Binding a DUF1176 domain with a helical minibinder

The site on this DUF1176 domain-containing protein from Aurantimonadaceae posed a problem of mixed chemistry. Its nonpolar and aromatic residues lay among acidic and basic ones, so a binder had to cover greasy surface without stranding polar groups away from water. Every structure and binding outcome described here came from prediction, with nothing measured.

Target sequence: MTIRRSVFLTLAALAPLALQALPARAIDQTLPSAEEPAAEDDYMDDRSTPEQLVRSLYNAINRHEYLRAWSYFSEDSGRPDFETFAKGYETTGGVRLKLGEPTSDGAAGSIYTSVPTVIEATGTDGAVRVFTGCYVTRFVQPANQATPPFVPLQIDKSTLRPARTKFDETSGDCPAGGE

Starting binder, the initial baseline: MTVKEYQRELIEAFRNKDKAKAAELIEEMRKEHPEKAILTRQIEKTMRGEGDDSELLITLLKLLIKQ

The two are predicted to dock like this:
């Protein structure tokens, strides 16, 4: 009991537990941004909400997992073929993402959700480009999916365009006629 | 080997969960078929990925021989 006295075990426990209690947050605080944190993003594949779907898209892009990124777009979205899609990101070093408040509407047995979106793409040459616009997601309601394969939440439309303002000053823009 | 022969061997390796064989095939195909570099890299990324992406992997393997 005395050898396990709180004062010394607290100090010794604080030393080892303080090392264990040095959370990843404190370590992350010291990491330089030049280490390209976007290339080391933790894996994220979350189709549960429109916002998480868009976050998962750019997670895949930042991880260079271009088939997963491509798979989030429906065939009807106007997505290019896979190799063209992947080539289009060849010179992209990383992407930052900012989402606005989504709005939803039902149409023809689906729920469409408009997600105001801003991205900042940093090229492999260091050039920074900001894009603004909208992702529209589609969820076909279960009553309209009687047979396999079942269709998960997908991106139905994207309308991103170059922004004239910096990332922090730019807002996403979903037109009223977004479907 | 041809791209179609690599596709067949990769399907077999994945079916058998033979990661060592799959990695060997990917490395060989990368050297012999540089025109497939985008697909080869994406197959490798998917194989090493944290998710169970069997459907994506099958899609990539089908794309190898699509003209």
């Amino acid at each position: 009991m005395t050898i396990r006295r709180s004062v010394f075990l607290t100090l010794a426990a604080l030393a080892p537990l303080a090392l264990q209690a040095l959370p990843a947050r404190a370590i992350d605080q010291t990491l330089p941004s030049a280490e390209e944190p976007a290339a080391e993003d933790d894996y994220m594949d979350d189709r549960s909400t429109p916002e998480q779907l868009v976050r998962s898209l750019y997670n895949a892009i930042n991880r260079h997992e271009y088939l997963r990124a491509w798979s989030y777009f429906s065939e009807d979205s106007g997505r290019p073929d896979f190799e063209t899609f992947a080539k289009g990101y060849e010179t992209t070093g990383g992407v930052r993402l900012k989402l606005g408040e989504p709005t939803s509407d039902g149409a023809a047995g689906s729920i469409y959700t408009s997600v105001p979106t801003v991205i900042e793409a940093t090229g492999t040459d260091g050039a920074v480009r900001v894009f603004t616009g909208c992702y529209v997601t589609r969820f076909v309601q279960p009553a309209n999916q009687a047979t396999p394969p079942f269709v998960p939440l997908q991106i139905d439309k994207s309308t991103l365009r170059p922004a004239r303002t910096k990332f922090d000053e730019t807002s996403g823009d979903c037109p009223a006629g977004g479907e | 080997m041809t791209v179609k022969e690599y596709q067949r061997e990769l399907i077999e390796a994945f079916r058998n969960k033979d990661k060592a064989k799959a990695a060997e095939l990917i490395e060989e195909m990368r050297k012999e078929h540089p025109e497939k570099a985008i697909l080869t890299r994406q197959i490798e990324k998917t194989m090493r990925g944290e998710g169970d992406d069997s459907e994506l992997l099958i899609t990539l393997l089908k794309l190898l021989i699509k003209q």

The first design combined L56F and T59V in binder helix 4. L56 had rested on target L67 and R68, and T59 on L67. Predicted affinity fell. No reliable binding arrangement emerged, and neither substitution could be blamed individually.

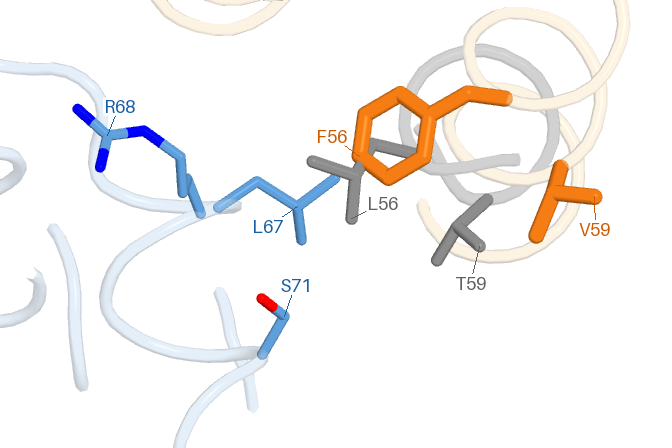
L56F and T59V overlaid on the earlier pose near target L67, R68 and S71, with old side chains gray, new ones orange and target residues blue. Only one of the repeated predictions is pictured each time, with dashes for its possible hydrogen bonds; only those that persist from model to model count as bonds in the text.

L60I altered a helix 4 leucine that touched target L67 and F82. The modelled interaction became much stronger, making this the baseline. The binder shifted, with I60 lying against L67 and S71. Binder Q42 and I43 gained contact with L67 as L56 and T59 lost it, and binder K36 formed a salt bridge to target E83. Isoleucine branches closer to the backbone than leucine, which probably favored a different seating of the helices.

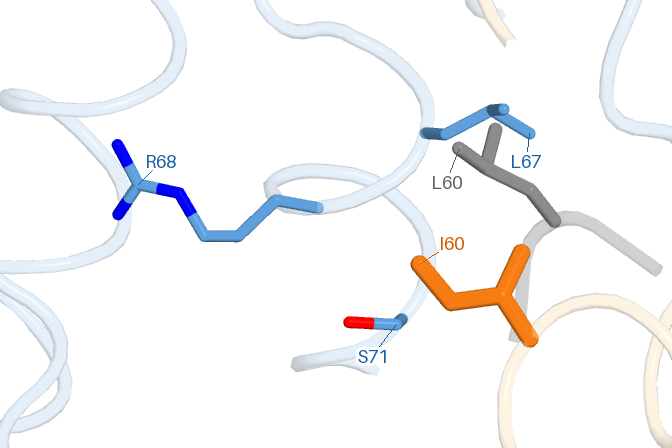
L60I beside target L67, R68 and S71, with the old binder overlaid on the new pose.

Q42N shortened a helix 3 glutamine that hydrogen-bonded to the target backbone at H64, Y66 and L67 and lay against Y66, L67 and F82. Predicted affinity dropped sharply, and the binder had no dependable pose. An amide one carbon shorter may have missed backbone groups on which this particular baseline relied.

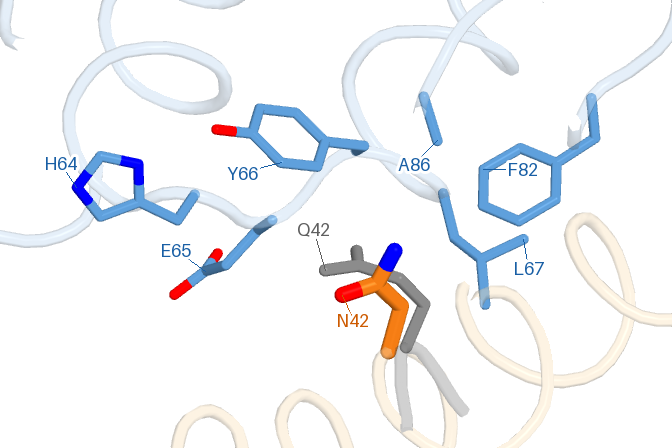
Q42N overlaid on the earlier pose near target H64, Y66, L67 and F82.

K36H and L63Q came together. Binder K36, in a loop, had paired with target E83, while L63 in helix 4 touched target W70. Predicted affinity rose, and both were carried forward. H36 hydrogen-bonded to E83, and Q63 kept the W70 contact while adding a hydrogen bond to target R79. Glutamine plausibly suited a spot between an aromatic ring and a charged group, although either substitution could have supplied the gain.

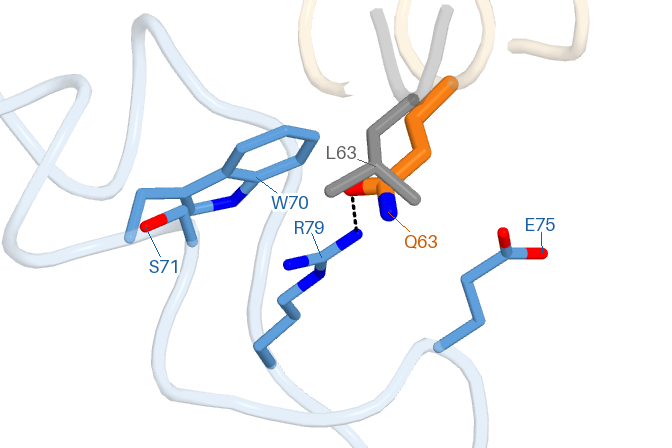
L63Q with target W70, S71, E75 and R79.

G49I in helix 3 and E55T in helix 4 replaced binder residues with no consistent target contact. The modelled interaction got stronger, and the pair entered the baseline. I49 reached target Y43 and E65, binder K45 gained hydrogen bonds to the backbone of target R63 and H64, and T55 still made no lasting contact. Added nonpolar coverage from I49 was the likelier explanation, but it was not tested alone.

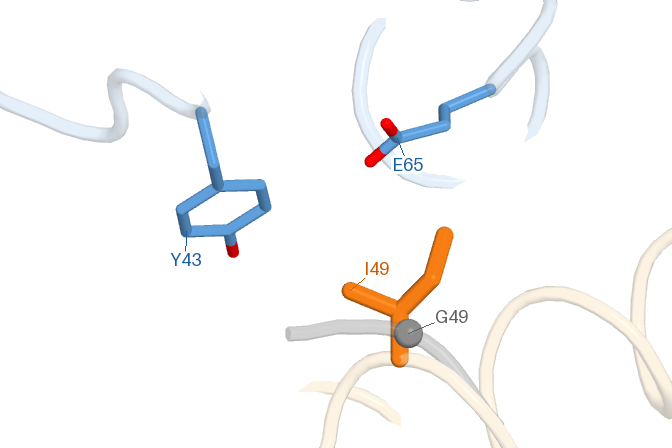
G49I with target Y43 and E65.

Q63N and Q67E changed two binder glutamines. Q63 had contacted target W70 and R79, while Q67, at the binder's end, touched W70 and D81 and hydrogen-bonded to the F82 backbone. The pair was predicted to be neutral and was not kept. N63 lost the R79 bond, and E67 retained the old contacts while bringing negative charge near D81. The R79 bond therefore seemed dispensable in this combination.

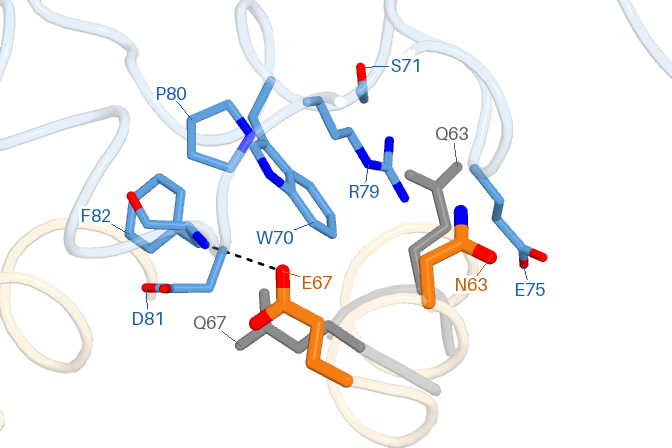
Q63N and Q67E with target W70, R79, D81 and F82.

H36E replaced the binder histidine that hydrogen-bonded to target E83. Predicted affinity was lower. The bond disappeared, and binder L39 also lost contact with E83. Repulsion between the neighboring carboxylates of E36 and E83 was the likely cause.

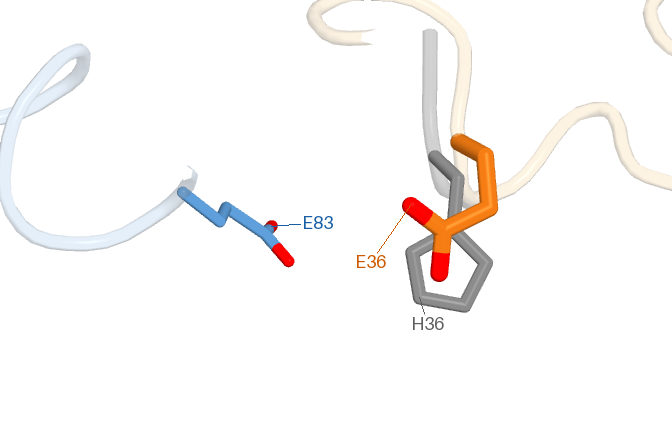
H36E with target E83.

Q42R and L56Y were made together. Binder Q42 had bonded to the target backbone at H64 and Y66 and nestled against Y66, L67 and F82, while L56 touched target R68. The pair was predicted to be strongly deleterious. The model could not place the binder with confidence. Arginine may have been too long for the snug space at 42, though the tyrosine could also have contributed.

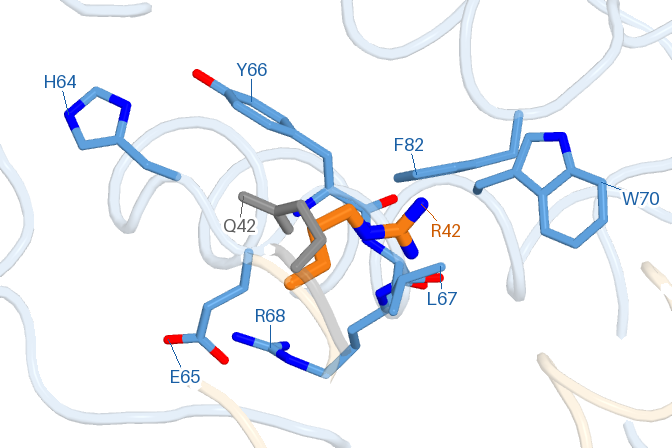
Q42R overlaid on the earlier pose near target H64, Y66, L67 and F82.

L39R and K45P both lay in binder helix 3. L39 had covered target F82 and E83, and K45 had bonded to the backbone of R63 and H64. The modelled interaction became far weaker, without a credible pose. Arginine would put charge against an aromatic patch, and proline would remove the lysine's amino group and strain the helix. Either could have been enough.

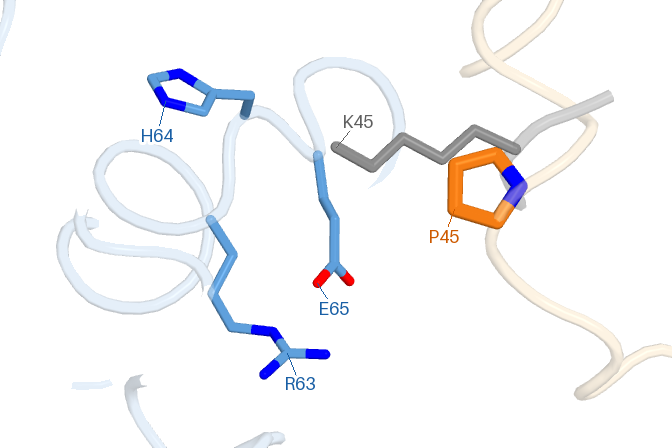
K45P overlaid on the earlier pose near target R63, H64 and E65.

I43E and I49K changed binder isoleucines that touched target L67 and target Y43 and E65, respectively. Predicted affinity fell steeply, and no trustworthy complex was found. Both put charges where nonpolar side chains had met the target, and the cost of removing those charges from water may explain the joint result.

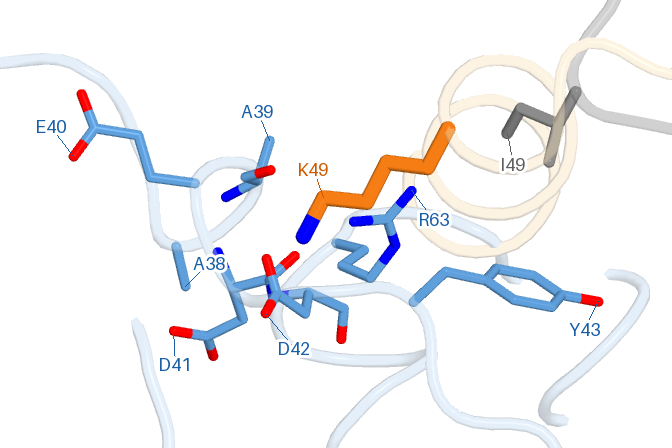
I49K overlaid on the earlier pose near target D41, D42, Y43 and R63.

L56E and L64V altered helix 4, where L56 touched target R68 and L64 touched target L67, W70 and F82. Predicted affinity was essentially unchanged, so the baseline stayed. E56 sat near the like charge of target D45. V64 lost L67 but kept both aromatic contacts, and binder I60 gained W70, perhaps compensating for the smaller side chain.

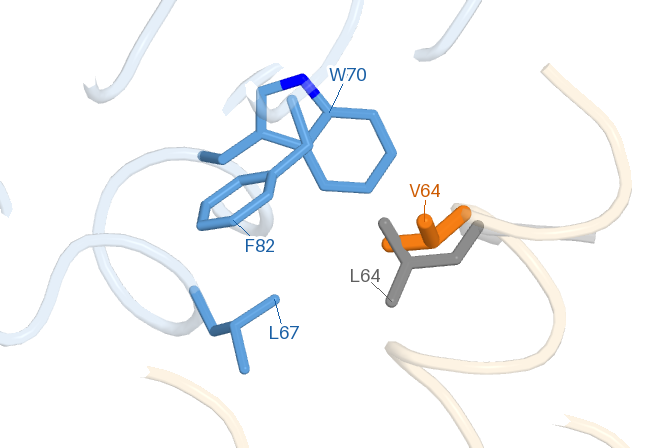
L64V with target L67, W70 and F82.

T46Y and Q67L replaced a helix 3 threonine that only grazed target L67 and the binder glutamine that contacted target W70, D81 and the F82 backbone. Predicted affinity was much lower. Y46 lay against target R68, but L67 of the binder merely brushed D81, losing the W70 contact and backbone bond. Binder K45 also lost its bond to target H64. Missing hydrogen bonds or crowding by tyrosine could have been responsible.

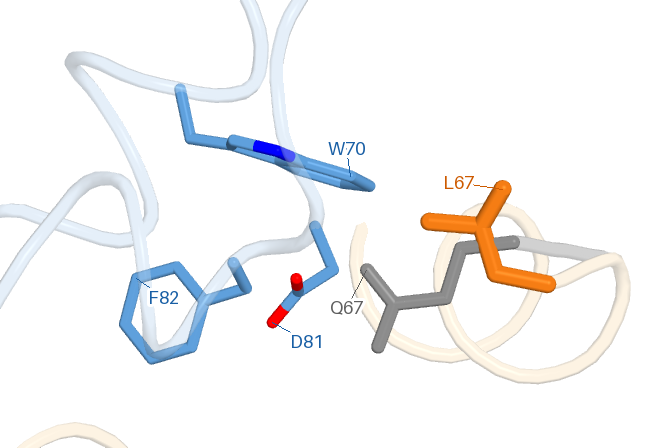
Q67L with target W70, D81 and F82.

L56S changed the binder leucine resting on target R68. It was predicted to be neutral and was not adopted. Serine made no persistent contact, suggesting that the leucine's packing contributed little to this baseline.

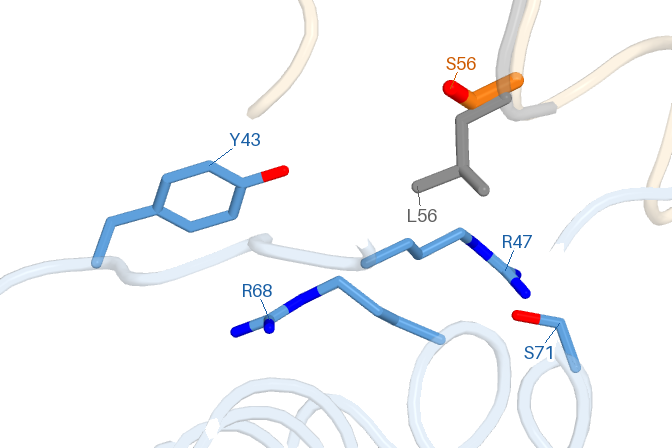
L56S with target Y43, R47, R68 and S71.

Q42N was tried again, now where binder Q42 bonded to the target backbone at H64 and Y66 and touched Y66, L67 and F82. The modelled interaction stayed about as strong, and glutamine was retained. N42 kept the packing but neither hydrogen bond. Contacts acquired since the earlier attempt may have held the binder in place, showing how a substitution's predicted effect can depend on its background.

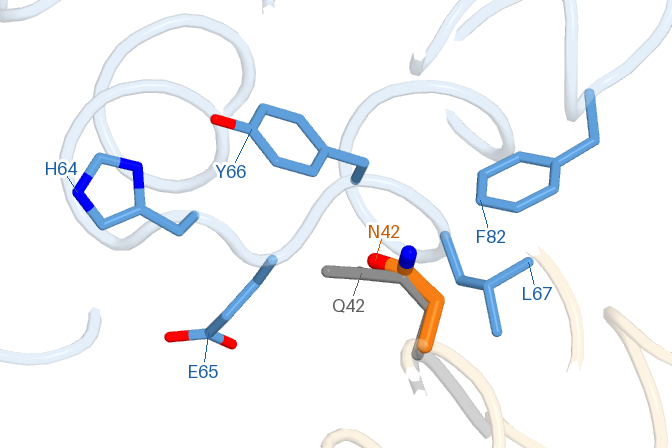
Q42N with target H64, Y66, L67 and F82.

E35R reversed the charge of a binder loop residue that scarcely reached target E83. Predicted affinity held level, leaving the baseline intact. R35 was equally peripheral, probably too loosely placed to profit from the opposite charge.

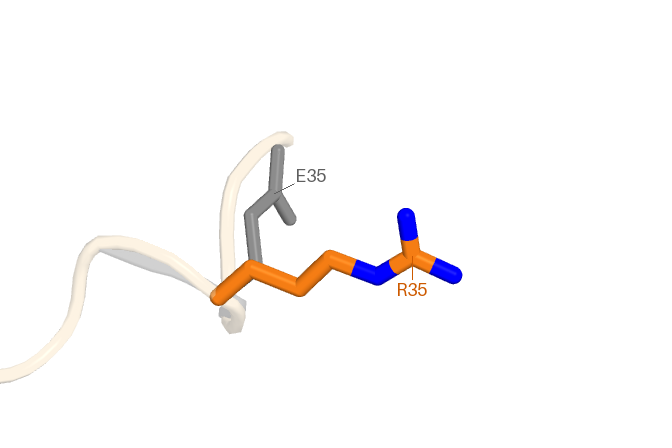
E35R, with no target residue near enough to be drawn.

Q42I and L56K replaced the binder glutamine lodged against target H64, Y66, L67 and F82 and the leucine beside target R68. The modelled interaction weakened greatly, with no convincing pose. Because position 56 had tolerated serine, suspicion fell on the branched, nonpolar isoleucine beside the target's polar backbone, although lysine near R68 could also have been unfavorable.

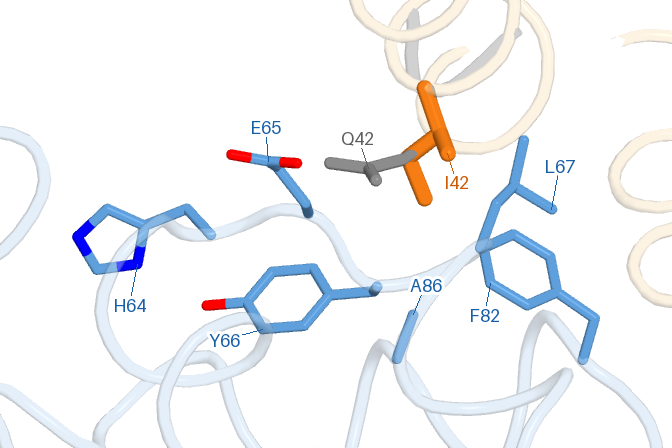
Q42I overlaid on the earlier pose near target H64, Y66, L67 and F82.

The best design overall carried K36H, G49I, E55T, L60I and L63Q. Its predicted affinity was far higher than that of the starting binder, and its interface was modelled with confidence.

Final binder: MTVKEYQRELIEAFRNKDKAKAAELIEEMRKEHPEHAILTRQIEKTMRIEGDDSTLLITILKQLIKQ

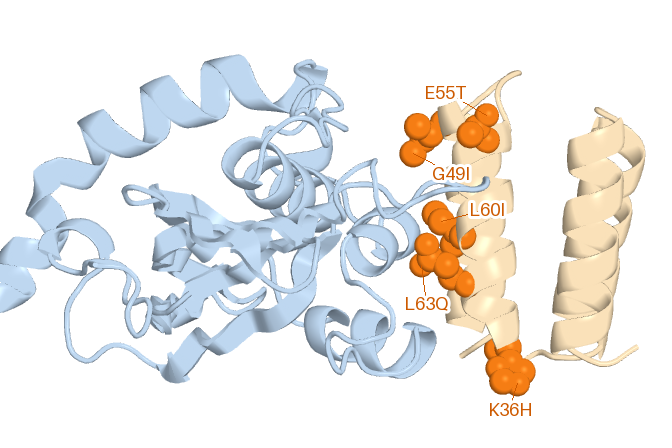
The final complex, with the target pale blue, the binder pale orange and the side chains that differ from the start as orange spheres.

The predictions favored a nonpolar center, with binder L39, I43, I60 and L64 covering target L67, W70 and F82, and I49 extending to Y43. Isoleucine at 60 gave the clearest individual gain. Around this center they favored polar partners: an amide at binder 42, most reliably glutamine, with K45 and Q67 also bonding to target backbone, H36 facing target E83, and Q63 between W70 and R79. Binder K66 paired with target E75 but was never varied, while positions 35 and 56 tolerated some change. The predictions argued against an acid at 36 and, on evidence from paired substitutions only, against charges at 39, 43 and 49, proline at 45, arginine or isoleucine at 42, aromatics at 46 or 56, and leucine at 67.